An arginine projects from a helix of the target, a DUF3861 domain-containing protein from Granulicella sp. WH15, offering a binder both a charged tip to pair with and a long stem to lean against. Around it lie a patch of leucines and a mixture of basic and acidic side chains.

The target sequence is: MNAYRYRITVEALEGEQTSTGLGHPLQFEVQNHDDLFEIAARTKDKQILSPDDSAALIIGLKLFAEVALQNRKHPLFEPILLPIREFIQRLKALGGPNSNS

The starting design, a minibinder of 93 residues, is: GEEELKKELVKAMNKFVKSDFDKKDMKEVMKVLDALLKAIKESDEEMSEKEEELYDYMAYILVRMELADWEKFTESDKKEFLKTIKKIFKLIQ

All structures and outcomes here come from computation, and none has been measured in the laboratory.

That arginine is the target's R85. The binder lays helix 3 against it, while the following loop and helix 4 reach toward the target's H33. Each new design is made from the best one so far, the working design, and compared with it. Both chains have a D34 and an E66, so watch whose is whose.

## Charge reversal in helix 2

What happens if the binder takes D34→R? The design scores far below the start and is dropped. The aspartate forms a salt bridge with the target's R85, whereas arginine sets one positive charge against another. Repulsion is the likely cost, although the binder also loses hydrogen bonds to the target's H33.

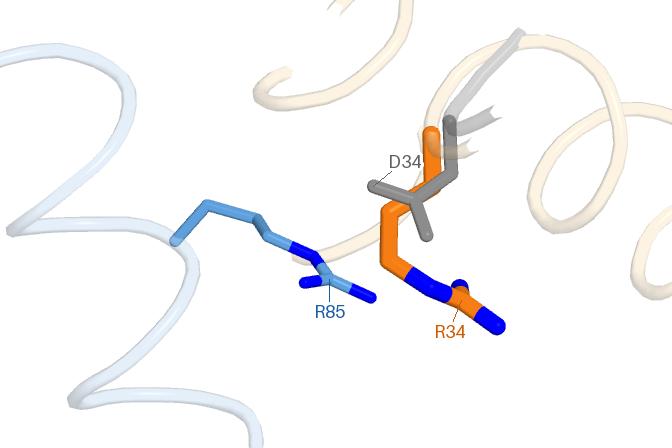
D34→R beside the target's R85, with the old side chain gray, the new one orange and the target's residues blue. Here and below, any dashes link polar atoms that lie close in one sampled model; the text follows the consensus of the predictions, so the two can differ.

## A ring in helix 4

And what of E75→F, early in helix 4? It is predicted to be tolerated, with no real gain, so we keep the starting design. Neither glutamate nor phenylalanine holds a lasting contact with the target, which presumably leaves the ring little to contribute.

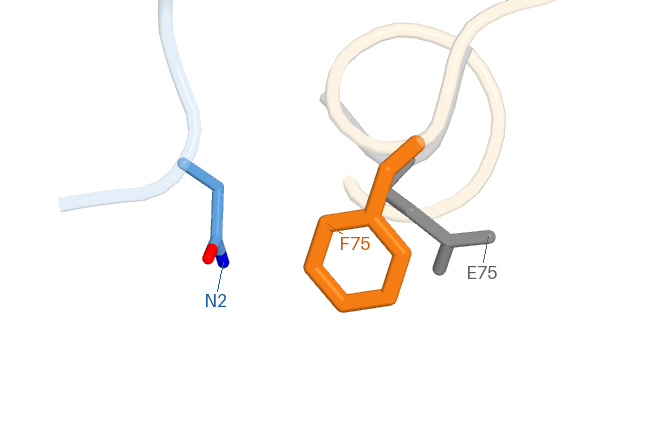
E75→F, shown with the target's N2.

## One base for another

Does K79→R, further along helix 4, make a difference? The ranking stays about level, and the mutation is left behind. Lysine only grazes the target's M1, while arginine rests against its N2 and makes a hydrogen bond there. This contact at the tip of the target's chain seems to be worth little.

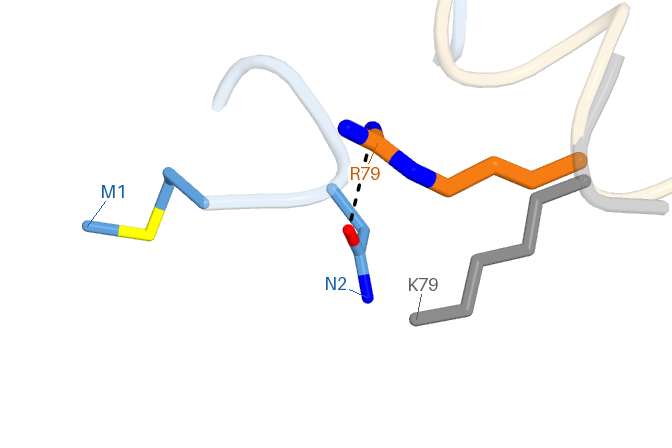
K79→R near the target's M1 and N2.

## The loop's tryptophan

What do you expect from W70→D, in the loop after helix 3? This mutation is predicted to be advantageous, and it enters the working design. Tryptophan simply lies against the target's K92. Aspartate keeps that contact and adds a salt bridge, suggesting that this lysine is better served by an opposite charge than by a broad ring.

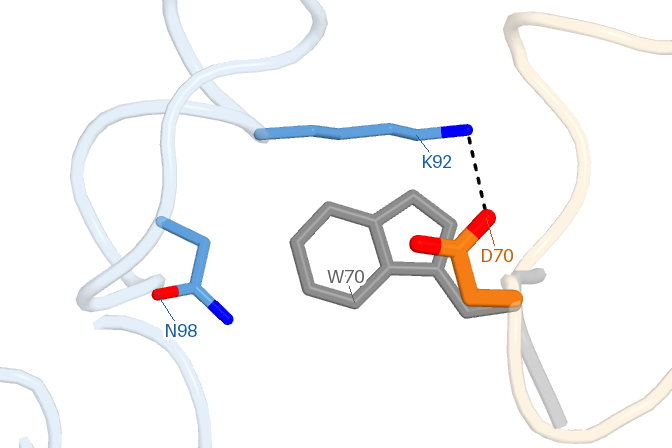
W70→D with the target's K92 and N98.

## An acid at the end of helix 3

How does the binder fare with L67→D? It ranks lower, and leucine stays. L67 nestles against the target's K62, A65 and I88. Aspartate gains a salt bridge to K62, but gives up A65 and sits near the target's acidic D34 and E66. Lost packing and repulsion probably outweigh the new pairing.

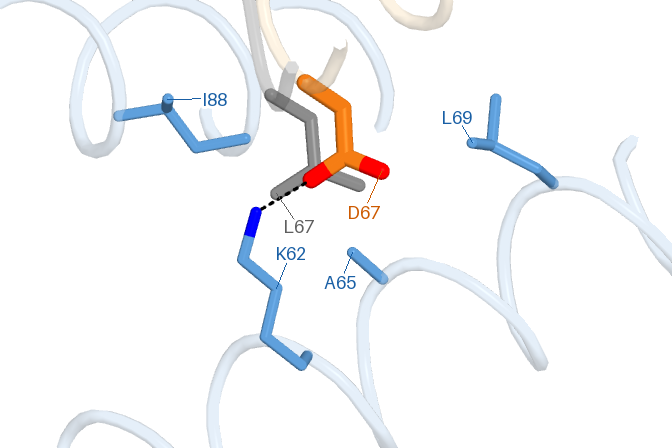
L67→D among the target's K62, A65, L69 and I88.

## Positions 67 and 74

Suppose L67→D comes with T74→S in the loop: what then? The pair scores below the working design and is set aside. The binder's D67 meets the same mixture of charges as before, and serine loses the hydrogen bond that threonine makes to the backbone of the target's H33. Nothing here appears to relieve the crowding of acids.

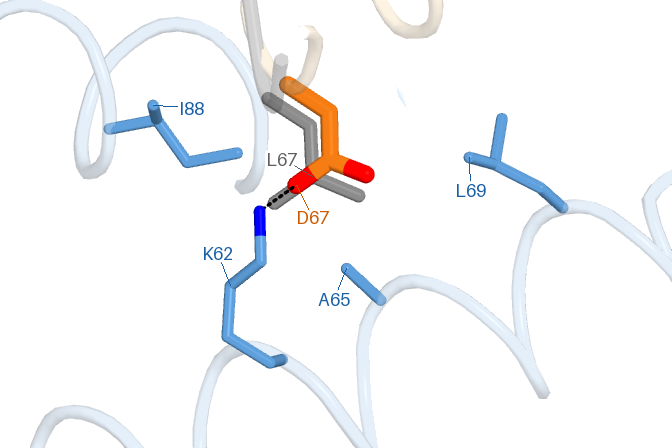
L67→D, from this pair, with the target's K62, A65, L69 and I88.

## A branched residue in helix 4

Would E75→V matter? It is expected to hurt, so glutamate remains. Neither side chain steadily engages the target, and the local contacts do not explain the result. Elsewhere, hydrogen bonds to the target's H33 and Y4 disappear. Valine's poor fit to helices may play a part.

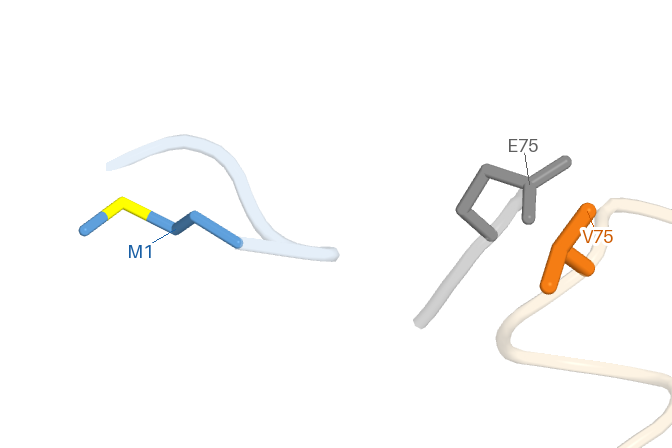
E75→V, shown with the target's M1.

## More bulk in helix 3

What does A59→L do to the working design? It ranks lower with the leucine, which is not adopted. Alanine just brushes the target's L82, whereas leucine reaches both L81 and L82, seemingly a good hydrophobic match. However, the binder's D34 stops resting on the target's R85, and its K72 loses a hydrogen bond to the target's Y4. The local gain may be paid for elsewhere.

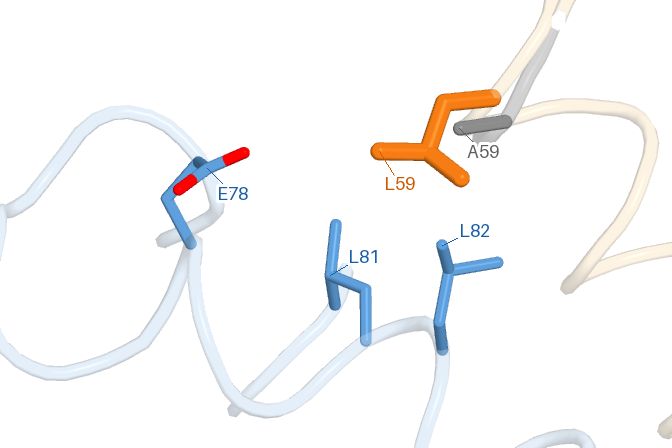
A59→L facing the target's E78, L81 and L82.

## Two hydrophobic exchanges

How much can V63→L and L67→I, both in helix 3, change? Together they are predicted to be damaging, and neither is kept. L63 extends valine's contacts with the target's L69 and L81 to I84 and R85, while I67 loses leucine's close fit and backbone hydrogen bond to the target's K62. The binder shifts, and its D56 parts from the target's R72. Shape seems to matter even when chemistry is conserved, though we cannot apportion the blame.

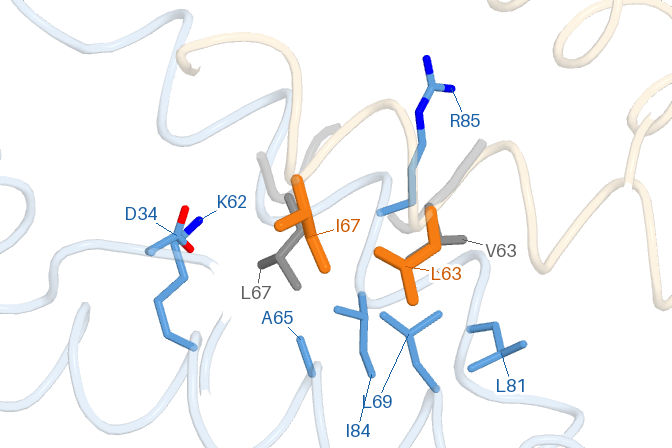
V63→L and L67→I with the target's K62, A65, L69, L81, I84 and R85.

## Positions 67 and 77

What if L67→D is joined by D77→N in helix 4? This design scores above the working design and replaces it, so we now carry D67, D70 and N77.

The binder's D67 again bridges to the target's K62, close to the target's D34 and E66. But the binder's D77 also lies near that D34, and asparagine turns this like-charge encounter into a hydrogen bond, at the price of its contacts with the target's H33. Since L67→D alone ranks lower on the same background, D77→N makes the difference, perhaps because the target's D34 tolerates one nearby acid better than two. We do not know how D77→N would fare alone.

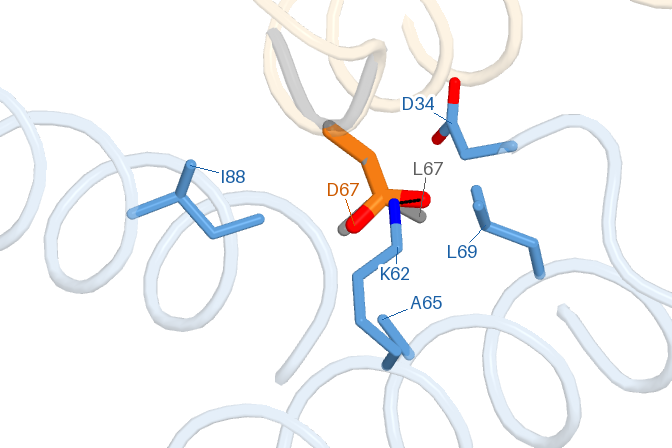
L67→D with the target's D34, K62, A65, L69 and I88.

## Same charges, shorter reach

Where would you place R64→K in helix 3 combined with E71→D in the loop? It falls lower in the ranking and goes no further. Lysine keeps arginine's salt bridge to the target's E66 and trades packing against the target's H33 for a hydrogen bond. D71 pairs with the target's R42, where glutamate merely rests. These contacts offer no clear explanation, though the binder's N77 does lose its hydrogen bond to the target's D34.

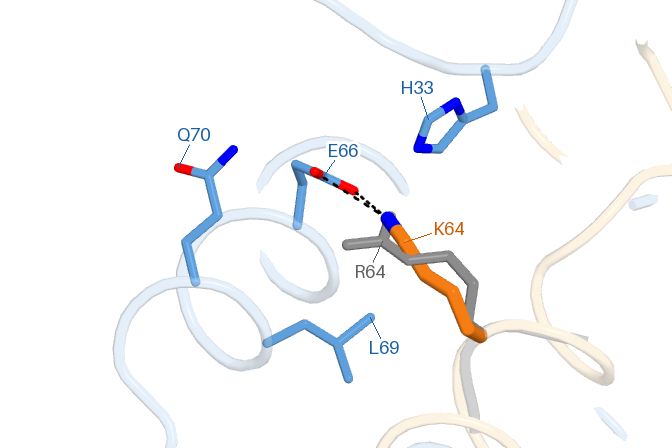
R64→K beside the target's H33, E66, L69 and Q70.

## Leucine for glutamate

What follows from E66→L in the binder's helix 3? The design ranks far lower, and we retain glutamate. Leucine still touches the target's R85 and Q89 and keeps the backbone hydrogen bond with K92, but it loses the salt bridge to R85 and the contact with I88. As at binder position 34, R85 appears to want an acidic partner.

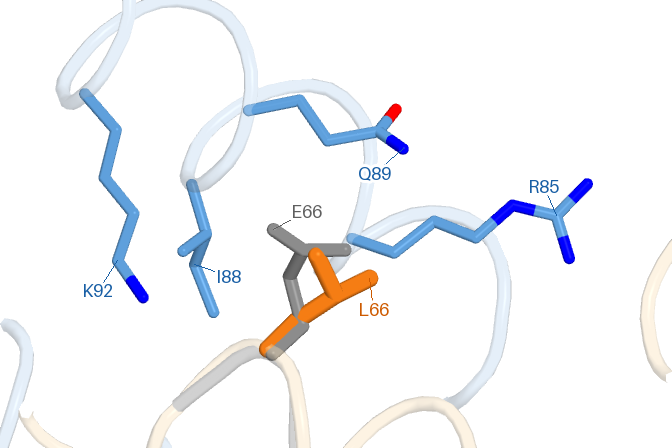
E66→L against the target's R85, I88, Q89 and K92.

## A ring in the loop

How about E71→W? It is expected to hurt badly and is discarded. Tryptophan keeps glutamate's contact with the target's R42 and spreads onto I39. Yet it removes a negative charge beside that arginine, and the binder's A68 loses its backbone hydrogen bond to the target's K92. The loop may have to rearrange to house the ring.

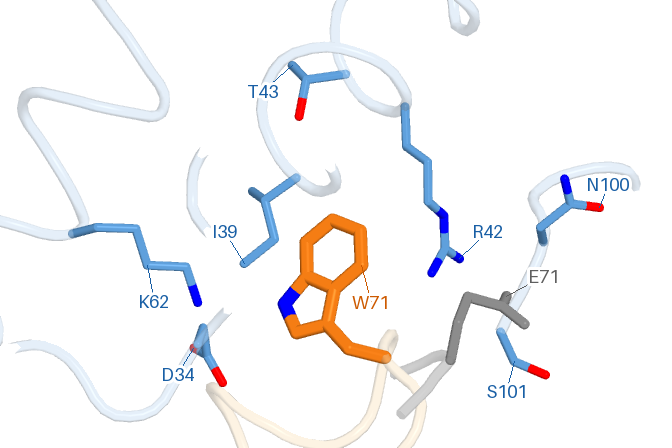
E71→W near the target's D34, I39, R42 and T43.

## Two tryptophans in helix 3

What happens with D56→W and D67→W together? They score far below the working design, which stands. W56 abandons a salt bridge with the target's R72 to lie against E78 and L81. W67 touches the target's L61, K62, A65 and I88, but cannot pair with the lysine's charge. Added surface apparently fails to replace the salt bridges, though neither mutation is tested alone.

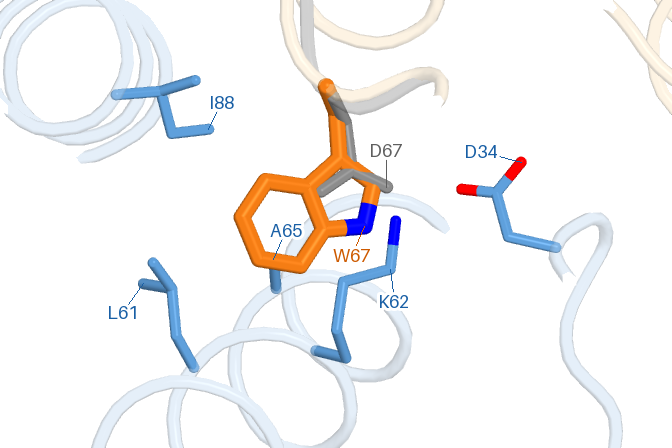
D67→W among the target's D34, L61, K62, A65 and I88.

## Position 59 on the current background

With D67 and N77 in place, what does A59→L do? This time it is expected to help, and it joins the working design. Alanine has no lasting contact here, and leucine again settles against the target's L81 and L82, now with no losses elsewhere. The intervening mutations may seat the binder so that leucine fits without disturbance. A mutation's value can depend on the design that receives it.

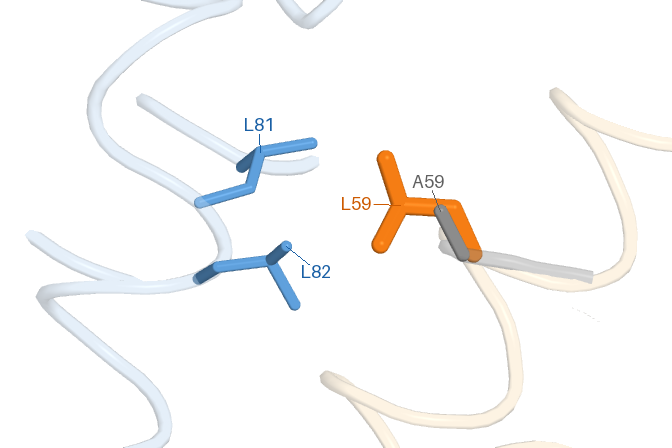
A59→L against the target's L81 and L82.

## The loop's lysine

Does the binder notice K72→M? The mutation is predicted to be damaging, so lysine stays. K72 only skims the target's Y4, D34 and E38, and methionine hardly reaches the target's D35. Lysine may offer a longer-range attraction to this acidic patch. The binder's D67 also loses its packing against the target's K62.

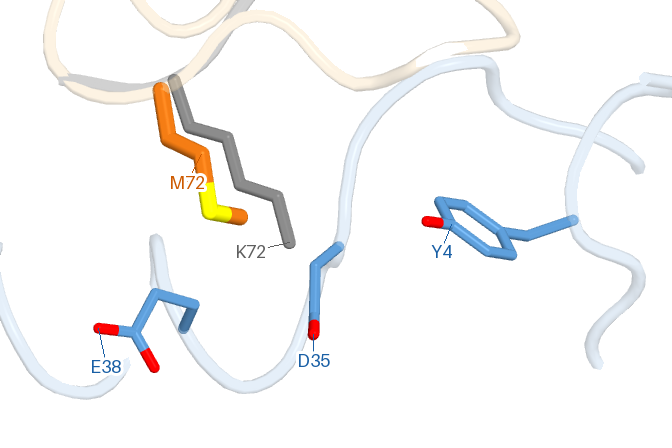
K72→M with the target's Y4, D35 and E38.

## Longer side chains in helix 3

What if V63→L and D67→E each add a carbon? The result ranks lower, and both are dropped. E67 preserves the salt bridge to the target's K62, and L63 adds contact with the target's R85. Meanwhile, the binder's L59 comes away from the target's L81 and L82, as though the longer side chains prop the helix off that patch.

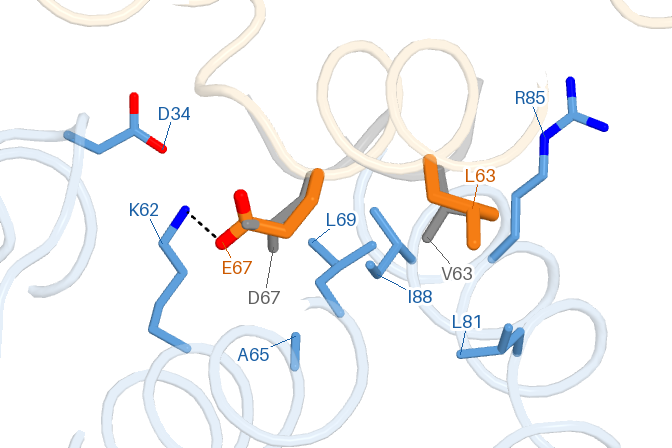
D67→E and V63→L with the target's K62, L69, L81, R85 and I88.

## Shorter side chains in helix 3

And if the binder is trimmed by E66→D and D67→A? It scores below the working design, which we keep. D66 still pairs with the target's R85, but loses contact with I88 and the hydrogen bond to Q89. A67 retains only the backbone hydrogen bond to the target's K62. Either loss of reach could account for the decline.

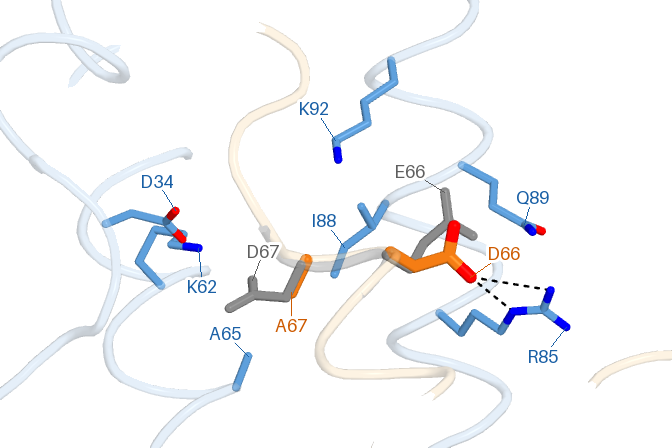
E66→D and D67→A with the target's K62, R85, I88, Q89 and K92.

## Aromatics on two helices

What would you predict for V63→W in helix 3 with E80→Y in helix 4? The combination is predicted to be severely damaging and is not carried forward. W63 spreads beyond valine's partners to the target's A65, I84 and R85, while Y80 leaves the target's H33 for M1. The binder moves, separating its L59 from the target's L82 and its R64 from the target's L69. Crowding at position 63 is plausible, but the tyrosine may share the blame.

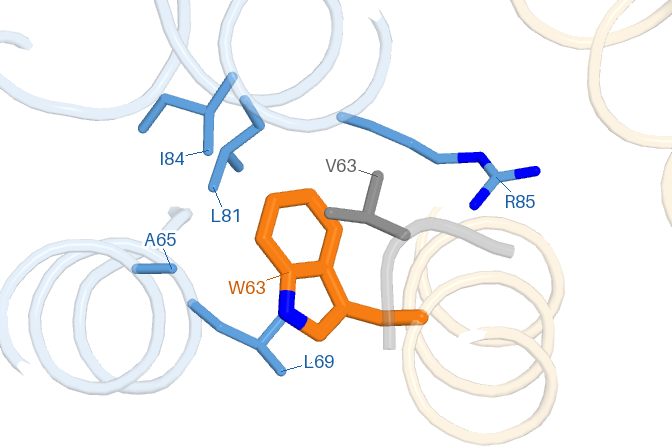
V63→W among the target's A65, L69, L81, I84 and R85.

## What the target wants

The best design carries A59→L, L67→D, W70→D and D77→N. It ranks far above the start, and its interface is predicted with confidence.

Its sequence is: GEEELKKELVKAMNKFVKSDFDKKDMKEVMKVLDALLKAIKESDEEMSEKEEELYDYMLYILVRMEDADDEKFTESNKKEFLKTIKKIFKLIQ

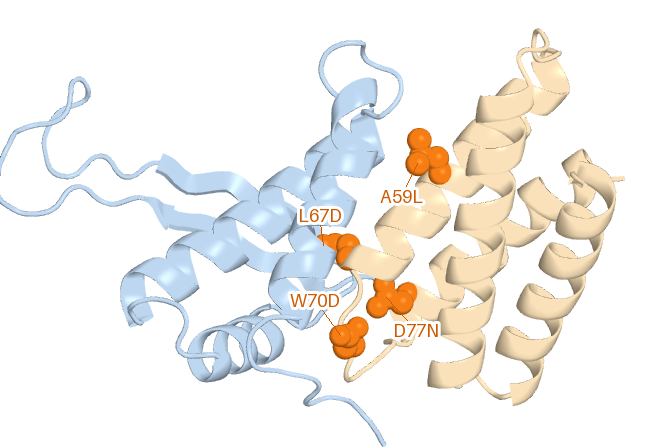
The whole final complex, with the target pale blue, the binder pale orange and the side chains that differ from the start as orange spheres.

So what do the predictions favor? They favor a compact hydrophobic center bordered by acids. The binder's Y60 and V63 cover the target's L69, with V63 also reaching L81. Leucine at binder position 59 extends this center onto L82, though it is expected to help only in the design that already has D67 and N77.

Around that center, acids at binder positions 34 and 66 meet the target's R85, and those at 56, 69 and 70 meet its R72, R42 and K92, respectively. The target's acidic side calls for different partners: the binder's R64 pairs with the target's E66, and aspartate at 67 is favored against the target's K62 when neutral N77 faces the target's D34.

The predictions argue against removing the acids beside R85, and against tryptophan at binder position 71, methionine at 72 or valine at 75. Every design that enlarges V63 also ranks lower, although each includes a second mutation. On this surface, matched charges and side chains that leave neighboring contacts intact are expected to do more than added bulk.